# Side chains along a strand edge: a minibinder for the antitoxin HicB

A valine at the edge of a sheet marks this site on the antitoxin HicB from Microbacteriaceae. Its backbone is free to pair with another strand, and beside it runs a helix with a largely nonpolar face.

The target sequence is: MAGMTSSNSNSNSKPKRRFEATARREGRWWIVTVDELQAVTQARSVREIDDMATGLVSALLDLEPDDIEVHVEVQLPSEVAEAWREAGRLREQADEASRQAAELSRRAVRSLVSEQRVTQVDAAALLGISQQRVHQLAH

The starting minibinder, 68 residues long, is: MKFKYFMQEFKTEKGIPYPVALLYNEDKEEYKIKPHGALFRYRKLGLSEEETEKIKKEANKKLKELNQ

The predicted pose of the binder on its target:
């Protein structure tokens, strides 16, 4: 739990000591390195990484796990990271396009109903959408 | 790297697993066997504090035997 301040006179509780680690896939293992301590370990799965990193620091420095916090940066292969970033970019583009389509749809319906004075029933027929949809868009 | 850490699992006489740390020091070319801190996290074992303390004592005895 970061953010707790204990700068007052009593020192009965101490903040956790923090360490940084990196995890990198090598073969079928995740190699976990704590450069500050010149130490390395390995994990079979992503779920084990935090435990292995904490165990490494705990064993090396003879600290209780509750007294340490290890932040692990998991490094993906560049090809995986690139693909994941591109997928995210495409999803953001799709969201923006959907928002723009919704705005244009509202404008079209409002023009038909309010400016052209077309009934909502006729607007639905003209646009090929349900009357419920026309009602939603006419707000 | 100066240190390499491995985890190995032993079982108590009652069959409860406890992981231990095998810490290899490359400069000395020696292993040390230490307790694995994650063994006694309550959320992973679901044990009472009394049960956890008993397991810690049993593990410590075993670790002293292994470090002879």
């Amino acid at each position: 739990m970061a953010g707790m301040t204990s700068s007052n006179s009593n020192s009965n509780s101490k903040p956790k000591r923090r360490f940084e680690a990196t995890a990198r896939r090598e073969g079928r293992w995740w190699i976990v390195t704590v450069d500050e301590l010149q130490a390395v370990t390995q994990a079979r799965s992503v779920r084990e990484i935090d435990d292995m990193a904490t165990g490494l620091v705990s064993a090396l420095l003879d600290l209780e796990p509750d007294d340490i916090e290890v932040h692990v940066e998991v490094q993906l292969p560049s090809e995986v990271a690139e693909a994941w970033r591109e997928a995210g970019r495409l999803r953001e583009q799709a969201d923006e396009a959907s928002r723009q389509a919704a705005e244009l749809s509202r404008r079209a319906v409002r023009s038909l109903v309010s400016e052209q004075r077309v009934t909502q029933v006729d607007a639905a027929a003209l646009l090929g959408i349900s009357q419920q949809r026309v009602h939603q868009l006419a707000h | 790297m100066k240190f390499k850490y491995f985890m190995q699992e032993f079982k108590t006489e009652k069959g409860i697993p406890y992981p231990v740390a095998l810490l290899y020091n490359e400069d000395k070319e020696e292993y040390k066997i230490k307790p694995h801190g994650a063994l006694f996290r309550y959320r992973k074992l679901g044990l009472s504090e009394e049960e956890t303390e008993k397991i810690k004592k049993e593990a410590n005895k075993k670790l002293k035997e292994l470090n002879q």

Every structure and binding outcome here is a computational estimate, and none has been measured.

At the start, binder Lys2, Phe3 and Tyr5 pair backbone to backbone with the target strand at Gln38 and Val40. Binder Phe3, Tyr5, Met7 and Leu23 cover the target helix between Met52 and Leu60, while basic side chains reach the flanking Asp51 and Asp62. All substitutions are in the binder, and each candidate is built on the running best, initially the starting design.

## 1. Positions 3 and 21

This candidate has glycine in place of Phe3 and tyrosine in place of Ala21. The Phe3 ring, on the first strand, rests against target Ala39 and Leu60; Ala21, on the second, only grazes target Ala59.

The pair is predicted to be severely damaging, and no reliable binding pose emerges. Glycine removes the ring and probably loosens the strand, though a bulky tyrosine could also crowd the target helix.

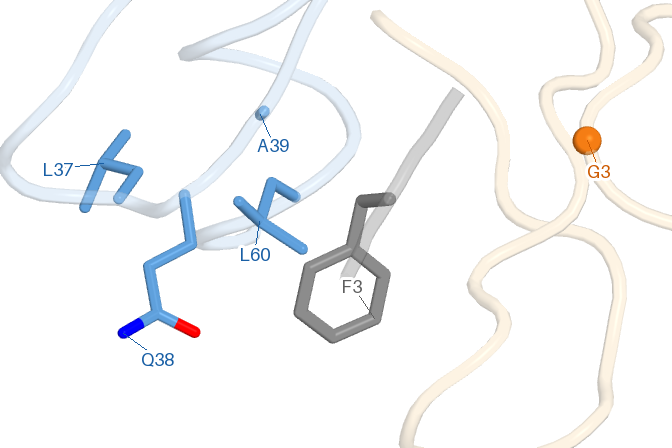
Glycine in place of Phe3, laid onto the earlier pose, with the old side chain gray, the new residue orange and target Leu37, Gln38, Ala39 and Leu60 blue. Throughout, dashed lines are the polar contacts of just the one model drawn; only those that persist from model to model count as bonds in the text.

## 2. Positions 3 and 44

Here arginine stands in place of Phe3, beside target Ala39 and Leu60, and asparagine in place of Lys44, which forms a salt bridge from the binder's first helix to target Asp51.

Together they are predicted to be highly damaging. The binder cannot be placed with confidence, plausibly because a charged group is costly to bury on a nonpolar patch. The share due to position 44 is unknown.

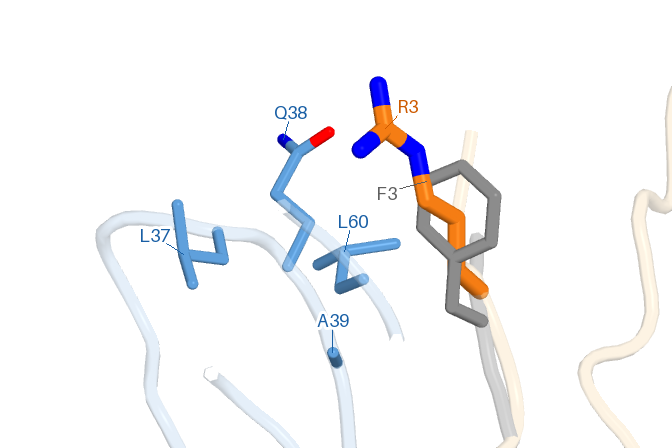
Arginine in place of Phe3, near target Gln38, Ala39 and Leu60.

## 3. Positions 5 and 23

The substitutions are phenylalanine in place of Tyr5 and tryptophan in place of Leu23. Tyr5 spans the target's strand and helix, touching Thr41, Met52, Gly55, Leu56 and Ala59. Leu23 meets target Leu60 from the second strand.

This is predicted to be very damaging, leaving no dependable pose. Phenylalanine lacks only the hydroxyl, whereas tryptophan adds considerable bulk. Crowding near Leu60 is a reasonable guess, but the hydroxyl may matter too.

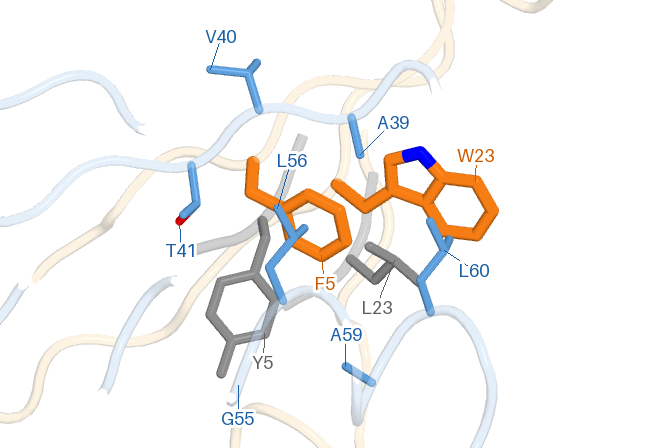
Phenylalanine in place of Tyr5 and tryptophan in place of Leu23, with target Thr41, Leu56, Ala59 and Leu60.

## 4. Positions 2 and 3

Valine in place of Lys2 accompanies isoleucine in place of Phe3. Both old residues hydrogen-bond through their backbones to target Gln38, and the ring covers target Ala39 and Leu60.

The combination is predicted to be damaging, though less so than the preceding ones, and its pose is uncertain. Both new residues are hydrophobic and suit a strand, which may soften the loss, but isoleucine probably cannot match the reach of a flat ring.

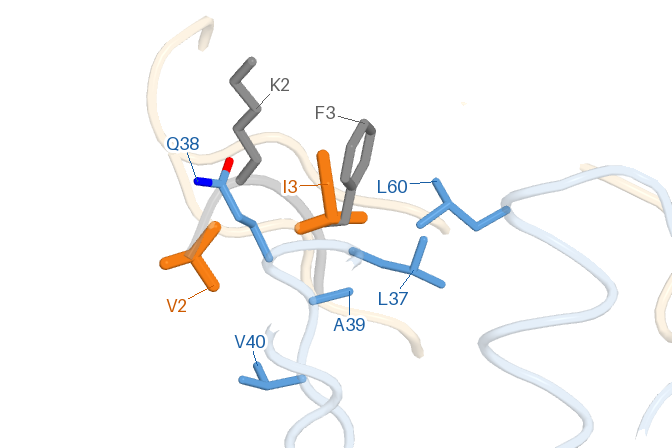
Isoleucine in place of Phe3 and valine in place of Lys2, beside target Gln38, Ala39, Val40 and Leu60.

## 5. Positions 2 and 37

Glutamate goes in place of both Lys2, the backbone partner of target Gln38, and Gly37, a first-helix residue that brushes target Ser58 and Pro65.

A strongly damaging effect is predicted, with no settled pose. Added negative charge may be unwelcome at a site bordered by acidic residues, and there may be little room for a side chain at position 37.

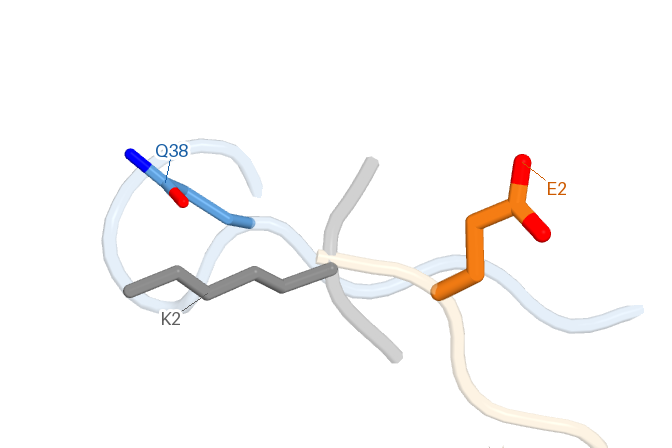
Glutamate in place of Lys2, laid onto the earlier pose next to target Gln38.

## 6. Positions 3 and 41

This candidate carries lysine in place of Phe3, over target Ala39 and Leu60, and asparagine in place of Arg41, which pairs with target Asp51 from the first helix.

It is predicted to be severely damaging, and the model finds no convincing arrangement. Charge at the nonpolar patch is again a likely cause, possibly compounded by the missing salt bridge.

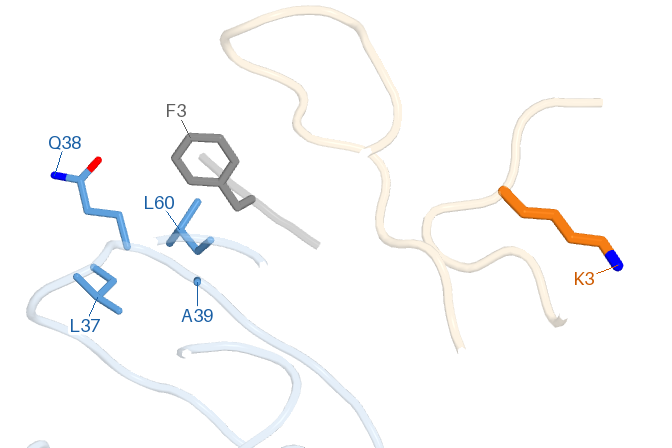
Lysine in place of Phe3, superposed on the earlier pose with target Gln38, Ala39 and Leu60.

## 7. Positions 3 and 34

Serine in place of Phe3, the partner of target Ala39 and Leu60, comes with methionine in place of Lys34. That loop lysine leans on target Ala59, hydrogen-bonds to its backbone and forms a salt bridge with target Asp62.

The result is predicted to be very damaging, without a trustworthy pose. Serine is presumably too small and polar to stand in for the ring, and methionine cannot reproduce the lysine's polar contacts.

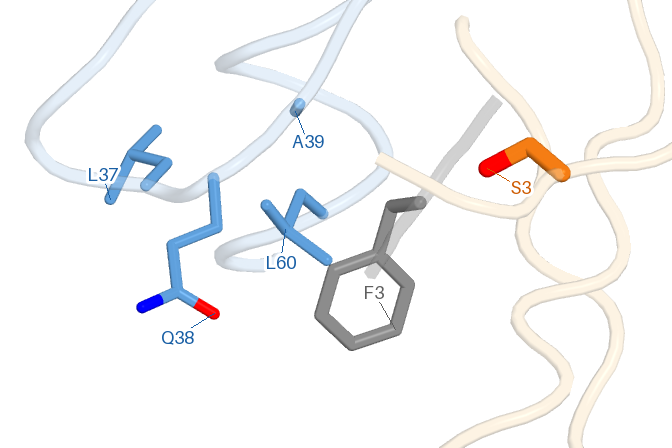
Serine in place of Phe3, laid onto the earlier pose by target Gln38, Ala39 and Leu60.

## 8. Positions 44 and 52

Next come arginine in place of Lys44, the salt-bridge partner of target Asp51, and isoleucine in place of binder Thr52, which lies in the second helix and has no lasting contact with the target.

The pair is predicted to be advantageous, and both substitutions pass into the new running best. Neither Arg44 nor Ile52 touches the target consistently, so the contacts do not explain the gain. Both residues favor helices more than those they replace, so they might steady the binder's own fold.

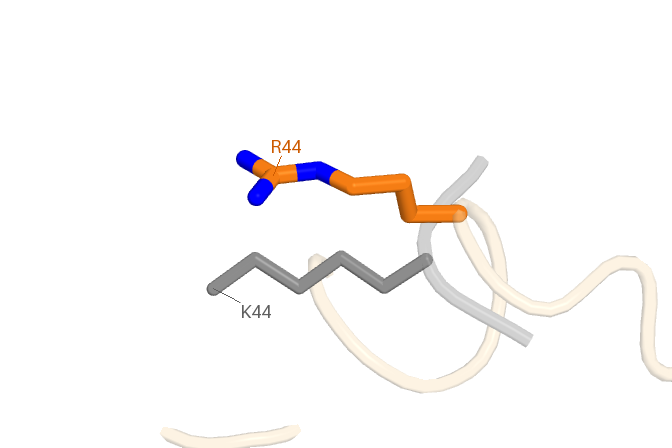
Arginine in place of Lys44, with the old binder laid onto the new pose and no target residue near enough to draw.

## 9. Positions 3 and 35

Alanine appears in place of both Phe3, which lies against target Ala39 and Leu60, and Pro35, a loop residue without a stable target contact.

Against the new running best, this is predicted to be highly damaging, and no pose is reliable. A methyl group probably leaves the patch underfilled, while removing proline may slacken the loop.

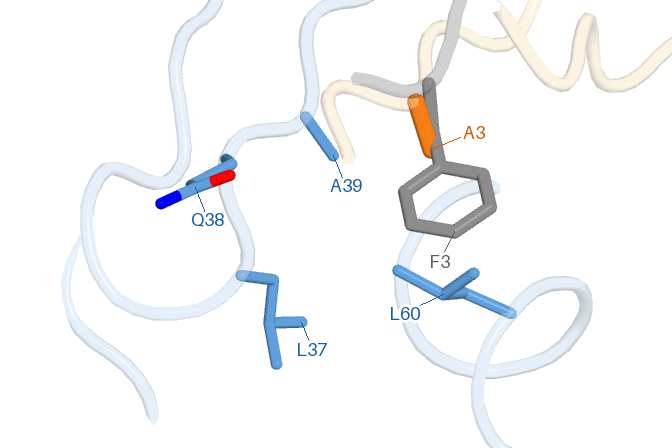
Alanine in place of Phe3, overlaid on the earlier pose with target Gln38, Ala39 and Leu60.

## 10. Positions 6 and 34

The candidate has glutamate in place of Phe6, a first-strand residue that skims target Thr41, Gln42 and Met52, and proline in place of Lys34, which engages target Ala59 and Asp62.

These substitutions are predicted to be severely damaging. With no firm pose to inspect, one can only suspect the binder's shape: glutamate is a poorer strand former, and proline may bend the loop.

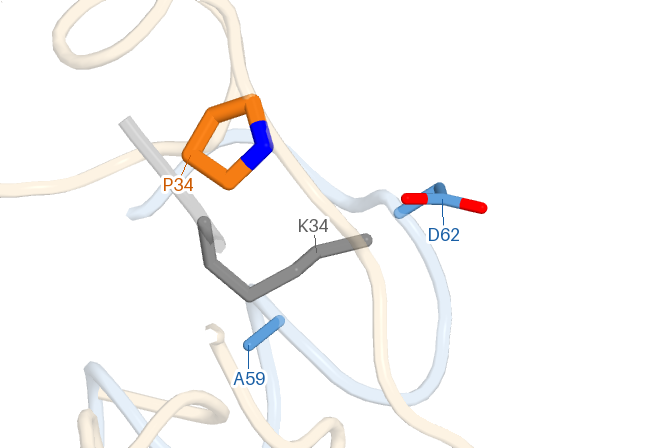
Proline in place of Lys34, laid onto the earlier pose beside target Ala59 and Asp62.

## 11. Positions 5 and 34

Serine in place of Tyr5 is combined with phenylalanine in place of Lys34. The tyrosine lies between target Thr41 and the helix face around Gly55 and Leu56; the lysine reaches target Ala59 and Asp62.

The change is predicted to be strongly damaging, and the binder's position becomes uncertain. Serine likely leaves a hollow in the middle of the interface, though the new ring at position 34 may contribute.

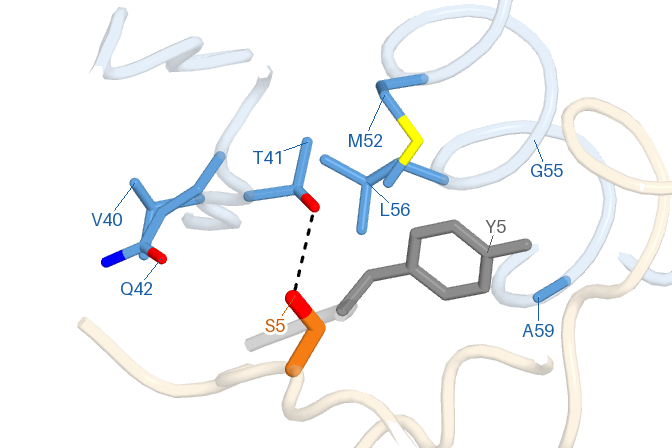
Serine in place of Tyr5, among target Thr41, Met52, Gly55, Leu56 and Ala59.

## 12. Positions 3 and 34

Phenylalanine in place of Lys34, by target Ala59 and Asp62, now accompanies valine in place of Phe3, by target Ala39 and Leu60.

This too is predicted to be very damaging, yielding no credible pose. Hydrophobicity alone may be insufficient at position 3, although the two effects cannot be separated.

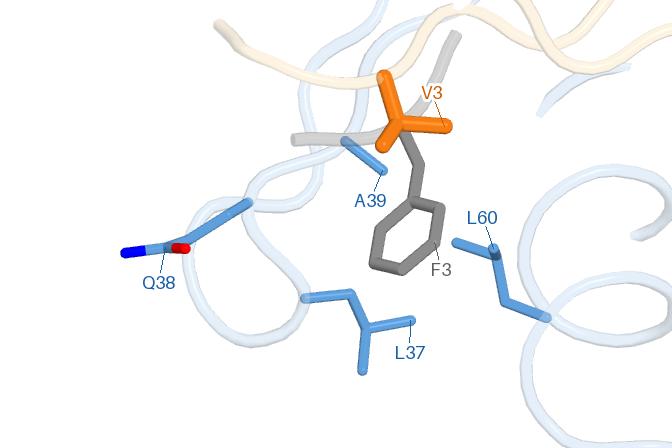
Valine in place of Phe3, facing target Gln38, Ala39 and Leu60.

## 13. Positions 34 and 36

Both substitutions fall in one loop: alanine in place of Lys34, which holds target Ala59 and Asp62, and isoleucine in place of His36, which in the running best touches and hydrogen-bonds to target Ser58.

They are predicted to be tolerated, with essentially no change, and the running best stands. Ala34 only grazes Ala59, and Ile36 makes no persistent contact. The loop's polar contacts therefore seem dispensable, perhaps because exposed groups are nearly as well served by water. By inference, losing the lysine does not by itself explain the earlier damage.

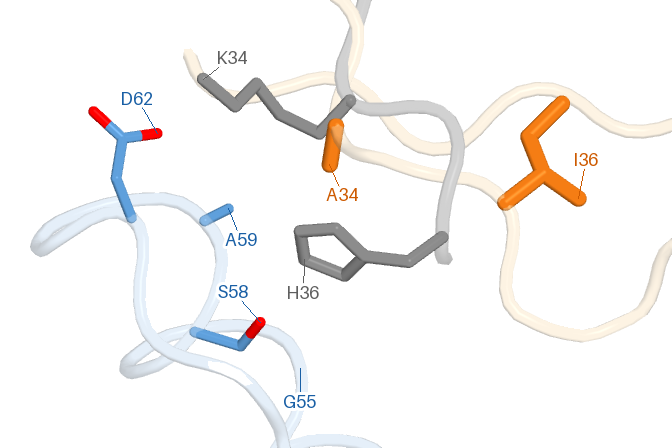
Isoleucine in place of His36 and alanine in place of Lys34, with target Gly55, Ser58, Ala59 and Asp62.

## 14. Positions 3 and 6

Arginine in place of Phe3, the ring on target Ala39 and Leu60, is paired with tyrosine in place of Phe6, which lightly contacts target Thr41, Gln42 and Met52.

The prediction is severely damaging, with no well-defined pose. Since tyrosine is a conservative change at a marginal contact, suspicion falls mainly on the arginine, as in candidate 2.

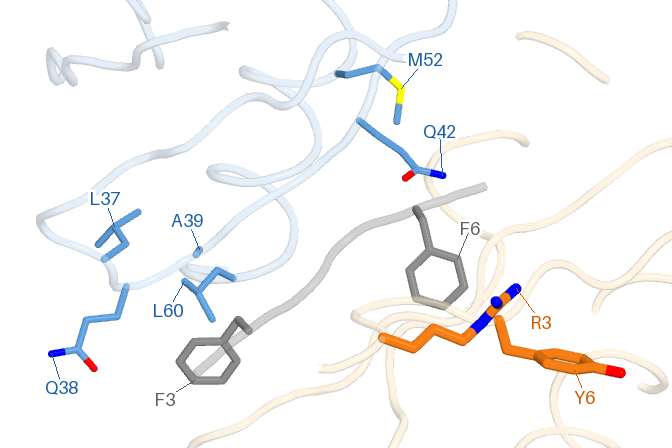
Arginine in place of Phe3 and tyrosine in place of Phe6, laid onto the earlier pose with target Ala39, Gln42, Met52 and Leu60.

## 15. Positions 34 and 63

This candidate puts asparagine in place of Lys34, the partner of target Ala59 and Asp62, and isoleucine in place of binder Leu63, a second-helix residue with no regular target contact.

It is predicted to be advantageous and becomes the running best, carrying both substitutions forward. Asn34 stays against Ala59 and hydrogen-bonds to the backbone of target Gly55. Binder Lys32, on the third strand, takes over the bond to the Ala59 backbone and the Asp62 salt bridge, while binder Leu23 gains contact with Ala59. The shorter side chain may let this region seat more snugly, though Ile63, still without steady contact, could help through the fold.

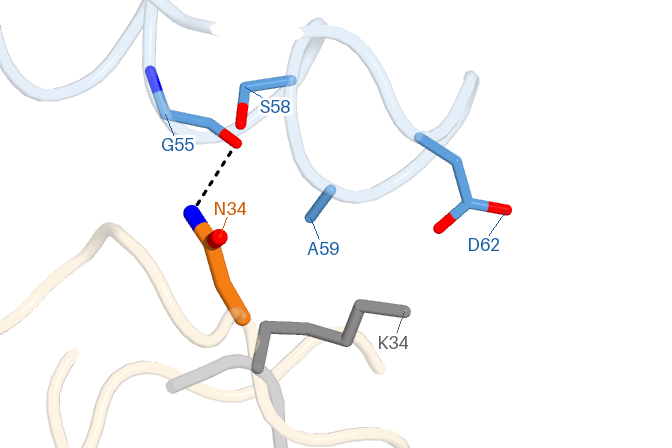
Asparagine in place of Lys34, alongside target Gly55, Ser58, Ala59 and Asp62.

## 16. Positions 32 and 34

Tyrosine in place of Lys32 joins leucine in place of Asn34. The lysine bonds to target Asp62 and the Ala59 backbone; the asparagine bonds to the target Gly55 backbone and rests on Ala59.

The pair is predicted to be highly damaging. Leu34 still touches Ala59, but Tyr32 has no lasting contact and the polar bonds are gone. Their loss may be only part of the reason, since alanine at position 34 is tolerated in candidate 13; the larger side chains may also fit poorly.

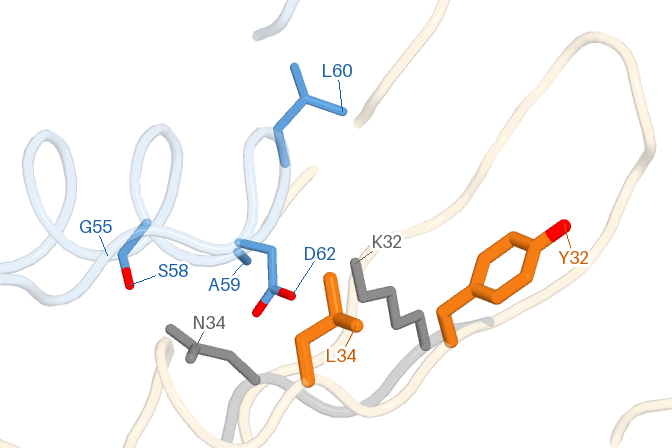
Leucine in place of Asn34 and tyrosine in place of Lys32, near target Gly55, Ala59, Leu60 and Asp62.

## The best design and what HicB asks of a binder

Candidate 15 is the best overall, with the sequence: MKFKYFMQEFKTEKGIPYPVALLYNEDKEEYKINPHGALFRYRRLGLSEEEIEKIKKEANKKIKELNQ

It carries Asn34, Arg44, Ile52 and Ile63. Its interface is modelled with confidence, and it is predicted to be a large improvement on the start.

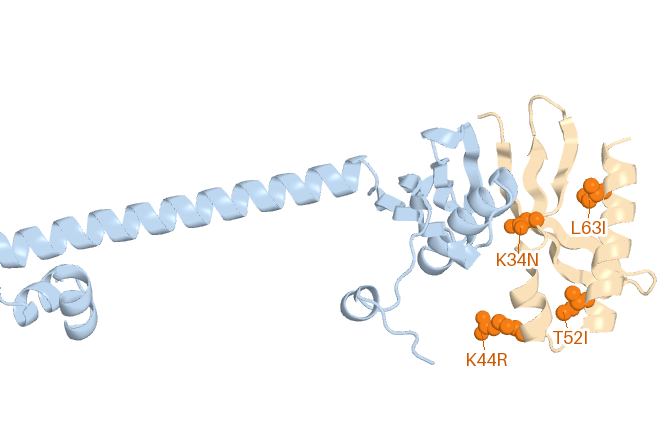
The final complex, with the target pale blue, the binder pale orange and side chains that differ from the start as orange spheres.

The predictions favor a binder strand that pairs with target Gln38 and Val40 and lays aromatic rings between the target's strand and helix: Phe3 on Ala39 and Leu60, and Tyr5 across Thr41, Met52, Gly55, Leu56 and Ala59. Binder Met1, Met7 and Leu23 complete the nonpolar cover. Every candidate that alters either ring fares worse, although each also carries another substitution.

At the rim, the predictions favor a compact residue at binder position 34, with asparagine reaching the target Gly55 backbone and Lys32 meeting target Asp62. Salt bridges to target Asp51 appear unnecessary, as the best design does without them. The changes the predictions argue against are small, branched or charged residues at position 3, replacement of Tyr5 and, more tentatively, extra bulk at positions 21 and 23, proline or large hydrophobic residues at position 34, and added glutamates near the interface.